# Nanobody substitutions against a bacterial ribosomal subunit interface protein

The target was a bacterial ribosomal subunit interface protein. Its site comprised nearby loop residues and a helix with small nonpolar side chains alongside polar and charged ones.

Target sequence: MQNPLEITYHDIPHNATVEAVIRQKFEKLRTASPNVTKCHVVLERLSKHHHKANMACARLDLKIAHFEDIVITEKCLEDTASLKSAVLKIFKHGLDLAHKHKQRRADHKRLPLRDLVAEEPVAAGEEE

Starting nanobody: EVQLVESGGGLVQAGGSLRLSCVASGIGASLNFAAWYRQPPGNERDWVATITPGRTDYADSVKGRFTVSRDNAKNTLYLQMNSLEPEDTATYYCWDMDREIWGQGTLVTVSS

Computed backbone of the complex, before any changes:
């Protein structure tokens, strides 16, 4: 299978430290959700300040077979630590949504479920 | 404490081959989720290849020429580099994904 990860830097310098974290988190996501067909991470500068830290964001675009695309954005400061934190947050959220997608497919095969967004699967008392 | 040490770099002519090694040592050392990166002179580190359980991935620029592999008994990661080109000149680094640890690097110089 071709590597589905794409990383784009828009108006923000390439950052090898942040990129390594992105690749780490993608490999964990891909292991947990092998039906991911595309993962696009965009690191983007949102504002420019000559003597202050700039605002930036990390955006995660996930394509999962037979599921609506997932888009998650986290704003942060442009420094390496803040970008790393934003990347951790978007991947954690992406993994959570990918898990809910997987569970909705499993429940659909056995029992149709309405909207899982409103309730946690455990709180709803659904199978297991 | 885990340490990574790369070796096998050197000077090679274009079209040649080199095999790099990365040995992980220390308590709990393993390379289950690992990668090779390279840093060309004057540039940032670029991803080269990743190896995870049951999977390998390569940057487009090295597909078909480079092969990553692992010997778990020796806690050693390998990078076989064939059909080397001058643009492959770089310091090559091993990276442990789980521990976020880099090795010290090994220099590869490809002359035309």
């Amino acid at each position: 299978m071709q590597n589905p990860l794409e990383i784009t830097y828009h108006d923000i310098p390439h950052n090898a430290t942040v990129e390594a974290v992105i690749r780490q988190k993608f490999e964990k996501l891909r292991t947990a959700s092998p039906n991911v067909t595309k993962c696009h991470v965009v690191l983007e500068r949102l504002s420019k300040h000559h003597h202050k830290a700039n605002m930036a964001c990390a955006r995660l675009d996930l394509k999962i077979a037979h599921f609506e695309d997932i888009v998650i954005t986290e704003k942060c400061l442009e420094d390496t630590a803040s970008l790393k934190s934003a990347v951790l947050k978007i991947f954690k959220h992406g993994l959570d949504l990918a898990h809910k997608h997987k569970q909705r497919r499993a429940d659909h095969k056995r029992l149709p479920l309405r909207d899982l967004v409103a309730e946690e699967p455990v709180a709803a008392g659904e199978e297991e | 404490e885990v340490q990574l040490v790369e070796s096998g770099g050197g000077l090679v002519q274009a079209g040649g081959s080199l095999r790099l090694s990365c040995v992980a040592s220390g308590i709990g050392a393993s390379l289950n989720f690992a990668a090779w990166y390279r840093q060309p002179p004057g540039n940032e580190r670029d991803w080269v290849a990743t190896i995870t359980p049951g999977r390998t991935d390569y940057a487009d620029s090295v597909k078909g020429r480079f092969t990553v592999s692992r010997d778990n008994a020796k806690n050693t990661l390998y990078l076989q580099m064939n059909s080397l080109e001058p643009e492959d000149t770089a310091t090559y680094y091993c990276w442990d994904m789980d521990r976020e640890i880099w090795g010290q690097g090994t220099l590869v110089t490809v002359s035309s």

All structures and effects were computed, not measured in experiments. Numbering runs sequentially along each chain and follows no antibody scheme. Each variant was made from the template, the best nanobody up to that point.

## CDR3 and CDR2 along the helix

With T52V, W95H and E100M, the complex was predicted to be more stable than with the starting nanobody. In CDR3, E100 had touched and hydrogen-bonded to target Q24, whereas M100 lay against target A20, V21 and Q24, a patch that plausibly suited a flexible, nonpolar side chain. Binder H95 only grazed target A20, where tryptophan had packed. In CDR2, V52 kept the contact with target E27, and R55 gained a salt bridge to it. All three substitutions entered the template, their individual contributions unresolved.

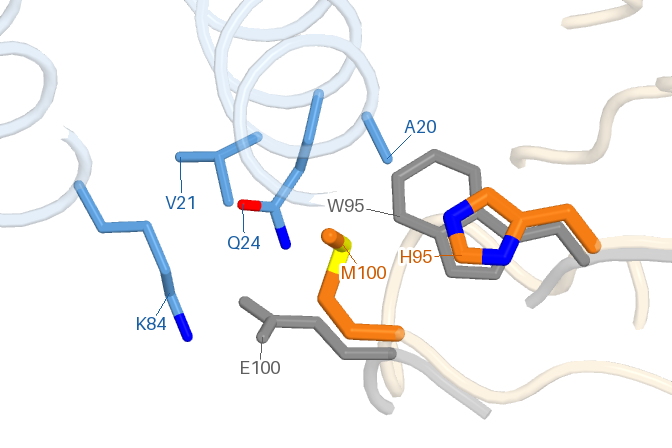
E100M and W95H, with old side chains gray, new ones orange, and target A20, V21, Q24 and K84 blue. Here and below, any dashes link polar atoms that lie close in one sampled model; the text goes by what most predictions agree on, which may be fewer bonds.

The predicted change in binding for N32D, V52T and M100E was a large decrease. No reliable pose emerged, leaving the new contacts unknown. Binder N32 had made no steady contact, and the other substitutions restored starting residues, perhaps sacrificing methionine's nonpolar packing.

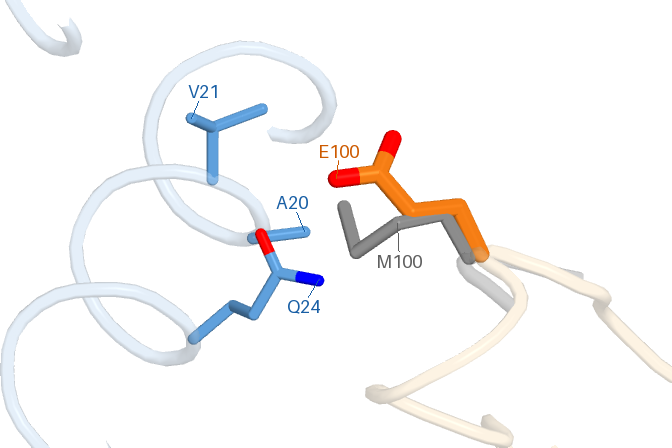
M100E overlaid on the template pose, with target A20, V21 and Q24.

## Around target E27 and R30

The pair F33L and D57S outperformed the template in predicted binding. In CDR1, F33 had rested on target E27, while the smaller L33 only brushed E27 and K28. Binder D57 had formed a salt bridge with target R30 but sat near the like-charged E27; neutral S57 instead contacted target N3. Relief of repulsion may have outweighed the lost bridge, although neither substitution was tested alone. Both were carried forward.

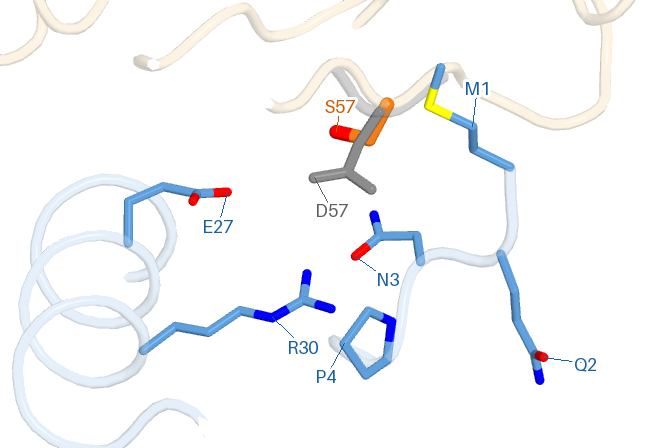
D57S with target N3, E27 and R30.

The T50I and R55K variant was predicted to bind far less tightly than the template. Binder I50 packed against target E27, which threonine had scarcely reached, but K55 lost arginine's salt bridge to E27 while staying near the positive target R30. That repulsion was probably no longer offset. Elsewhere, binder E44 gained a hydrogen bond to the target A16 backbone, binder M97 packed against target Q24, and binder D46 approached the like-charged target E19.

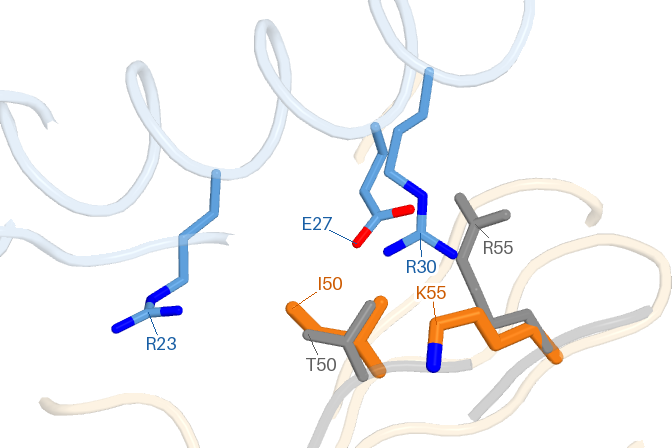
R55K and T50I with target R23, E27 and R30.

S57L with M97Q appeared to hurt predicted binding badly. In the template, S57 touched target N3, while M97 lay across target R23 and E27 and made a backbone hydrogen bond to target Q24. The variant could not be placed reliably, but polar glutamine may have been a poor replacement against the hydrocarbon portions of those charged side chains.

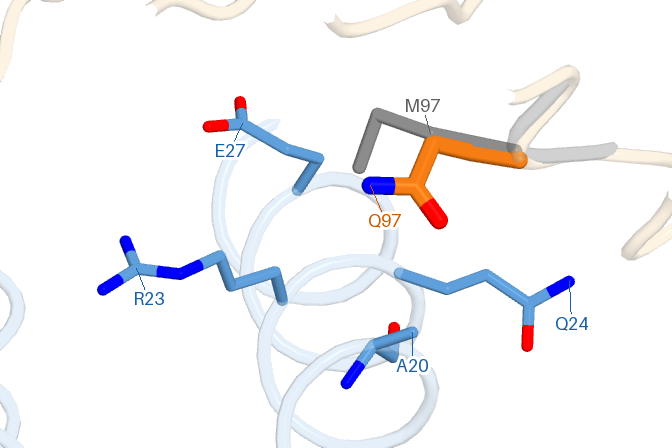
M97Q overlaid on the template pose, with target R23, Q24 and E27.

Modeling suggested that V52L, R55E and T56Y greatly loosened binding, and it gave no dependable pose. Binder V52 and R55 had both engaged target E27, while T56 had no steady partner. Reversing the charge at position 55 could have turned a salt bridge into repulsion.

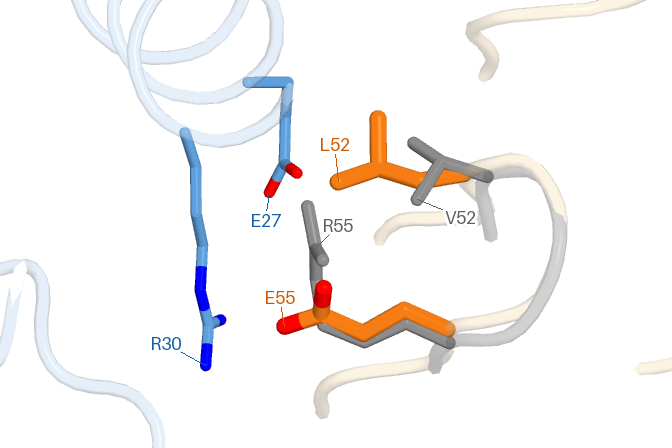
R55E and V52L overlaid on the template pose, with target E27 and R30.

## Around target A20, V21 and Q24

With D98S and M100Y, the complex was expected to be much less stable. Binder D98 had made a salt bridge with target K28 and a backbone hydrogen bond to target Q24; S98 lost both. Binder Y100 touched target V21 and Q24 and hydrogen-bonded to the latter, but lacked methionine's contact with A20. The new bond, and added packing of binder M97 against target Q24, apparently did not compensate.

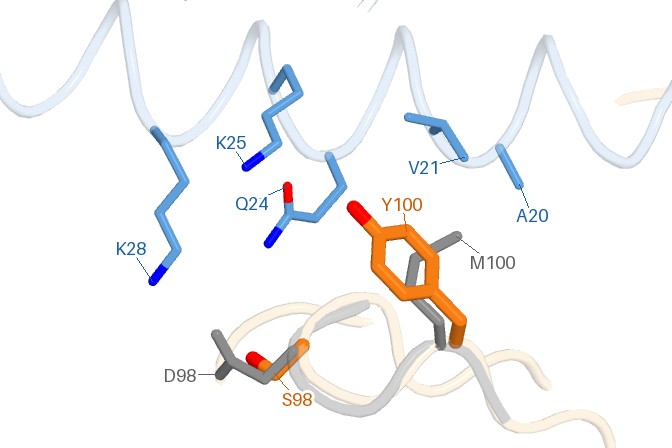
M100Y and D98S with target A20, V21, Q24 and K28.

For T50S and M100E, computed binding fell sharply, and the pose was uncertain. Binder T50 had only grazed target E27, so the likelier cause was placing a charge where M100 had covered the nonpolar target A20 and V21.

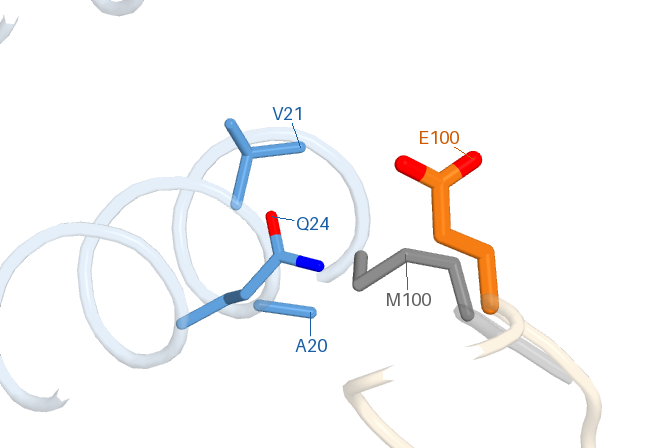
M100E superimposed on the template pose, beside target A20, V21 and Q24.

## Binder positions 33 and 57

L33Y with S57D fell far short of the template in predicted binding. Aspartate may have restored repulsion with target E27, and tyrosine added bulk where leucine had lightly touched target E27 and K28. Without a trustworthy pose, neither explanation could be confirmed.

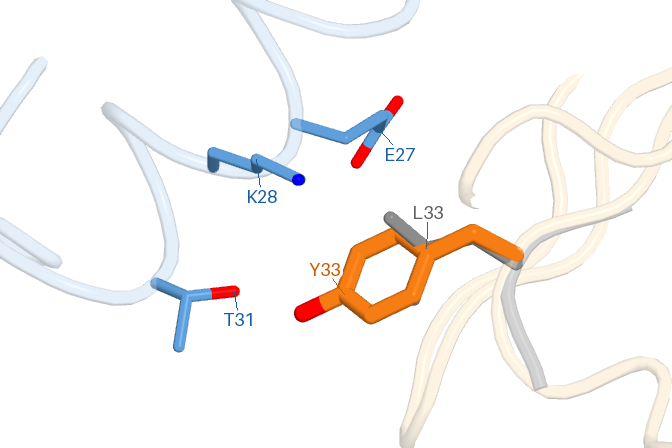
L33Y overlaid on the template pose, with target E27, K28 and T31.

The L33Y, T50V and S57R variant was modeled as binding much less tightly. The nanobody adopted a different pose, with its Y33 against target K28 and its V50 against target T31. Binder R57 exchanged serine's contact with target N3 for a salt bridge to E27, but also lay against target T31 and the like-charged R30. Either charge at position 57 may therefore have met a repelling neighbor.

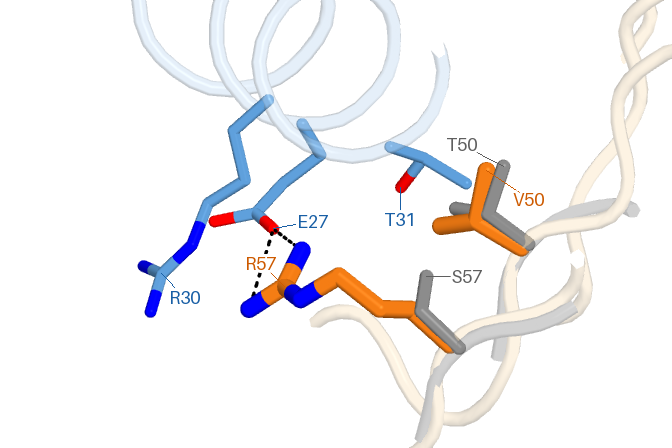
S57R and T50V with target E27, R30 and T31, the template overlaid on the new pose.

## The CDRs across the site

M97T with D98G seemed to damage predicted binding severely and yielded no credible pose. The original CDR3 pair had engaged target R23, Q24, E27 and K28. Threonine has less reach than methionine, and glycine cannot form a side-chain salt bridge, so much of that hold was probably lost.

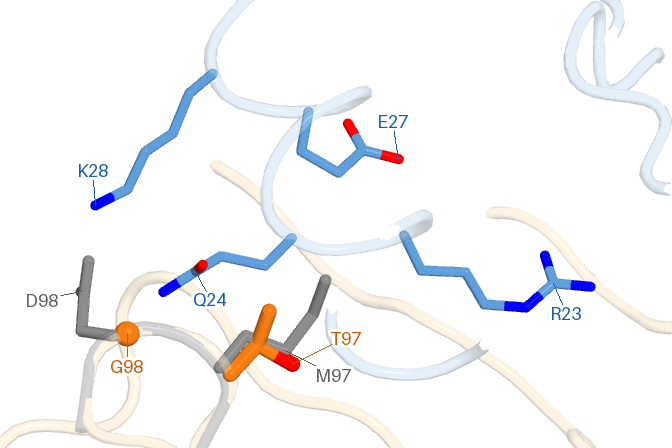
M97T and D98G overlaid on the template pose, with target R23, Q24, E27 and K28.

Modeling indicated that V52T, S57N and H95W loosened binding markedly. In the template, these positions had touched target E27, N3 and, faintly, A20, respectively. The variant's placement was uncertain, and the contacts did not explain so large a loss.

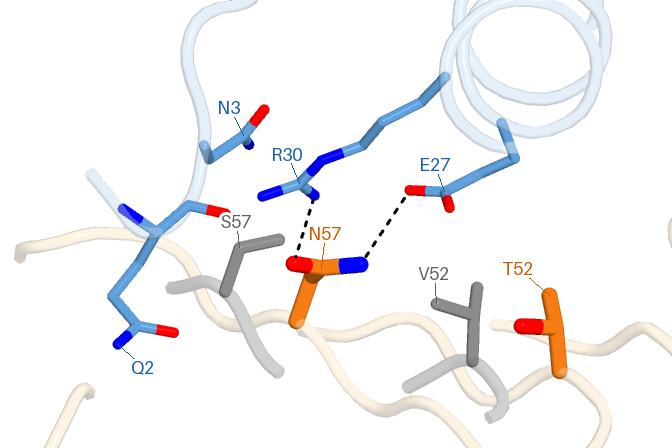
S57N and V52T with target Q2, N3, E27 and R30.

Given R55Y and T56W, the complex was predicted to be far less stable, with no well-defined pose. Tyrosine could not reproduce the salt bridge from binder R55 to target E27, a plausible cause, although the bulky tryptophan at a previously unengaged position may also have contributed.

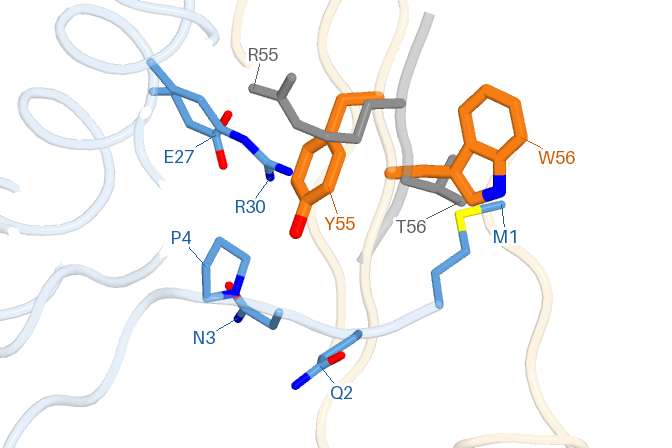
R55Y and T56W overlaid on the template pose, with target N3, E27 and R30.

The computed effect of T56I, M97F and M100A was a steep decrease in binding. No pose was reliable, but both CDR3 methionines had been replaced. A rigid ring may have fitted poorly across target R23 and E27, and alanine was probably too short to cover target A20, V21 and Q24.

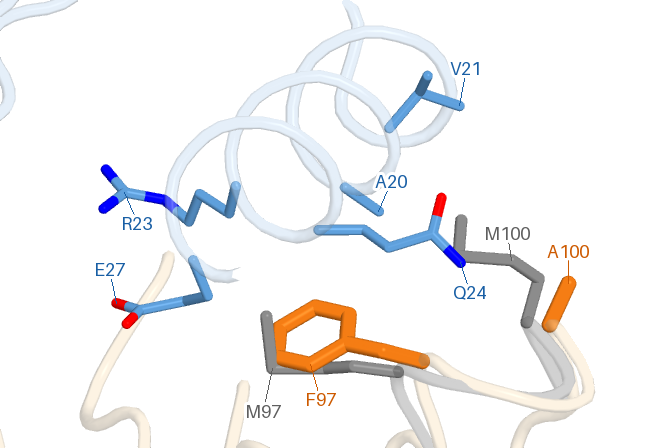
M97F and M100A overlaid on the template pose, with target A20, V21, R23, Q24 and E27.

L33V with M100R greatly underperformed the template in predicted binding and could not be positioned with confidence. Binder L33 had made only light contacts, which pointed tentatively to a mismatch between charged R100 and target A20 and V21.

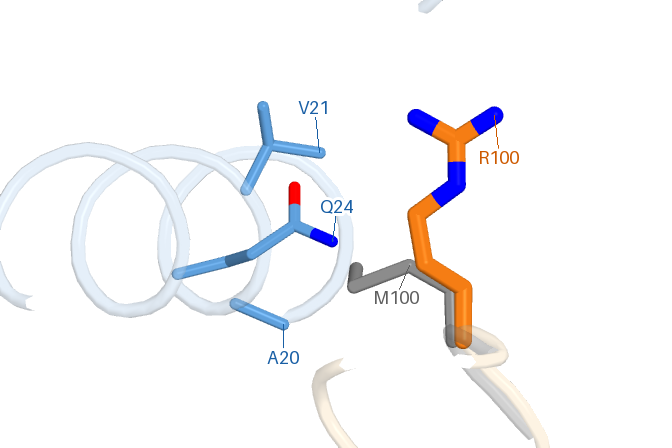
M100R overlaid on the template pose, with target A20, V21 and Q24.

The T50E and T56K variant was expected to bind far more weakly than the template. Its pose was unresolved, but binder T50 had sat beside target E27, which could have repelled a glutamate. The contacts offered no explanation for any effect of T56K.

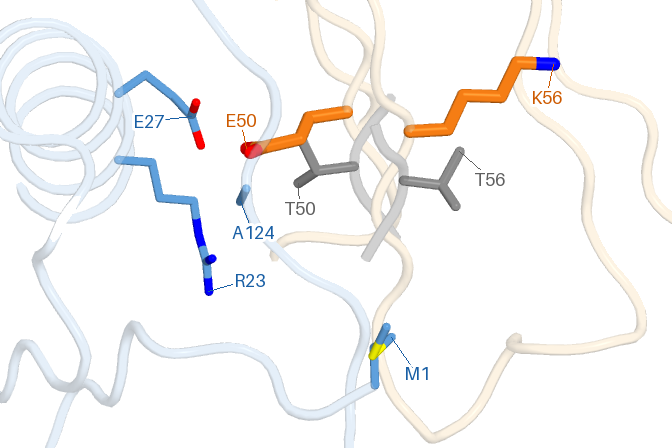
T50E and T56K with target M1, R23, E27 and A124.

## The whole interface

The best design carried F33L, T52V, D57S, W95H and E100M. It was predicted to bind far better than the starting nanobody, with moderate confidence in the modeled interface.

Final nanobody: EVQLVESGGGLVQAGGSLRLSCVASGIGASLNLAAWYRQPPGNERDWVATIVPGRTSYADSVKGRFTVSRDNAKNTLYLQMNSLEPEDTATYYCHDMDRMIWGQGTLVTVSS

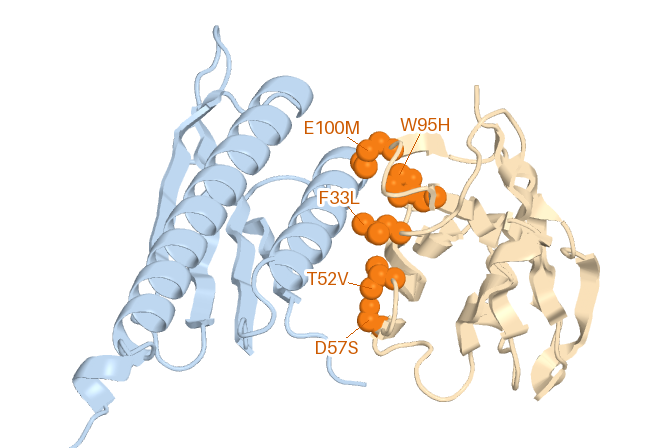
The final complex, with the target pale blue, the binder pale orange and side chains differing from the start as orange spheres.

The predictions favored flexible, nonpolar side chains in CDR3, with M100 over target A20, V21 and Q24 and M97 across target R23 and E27. They also favored two charge pairs, binder D98 with target K28 and binder R55 with target E27. Binder V52 added packing against target E27, and the small, neutral S57 met target N3. Framework aromatics, which were never varied, completed the interface: Y37 and W102 on target A20, and W47 on target R23.

Because substitutions always came in groups, the lessons for single positions remained inferences. The predictions argued against charges at binder positions 57 and 100, an acid at 50, tyrosine at 33, and replacing either CDR3 methionine or either salt-bridging residue, even with a change as mild as R55K.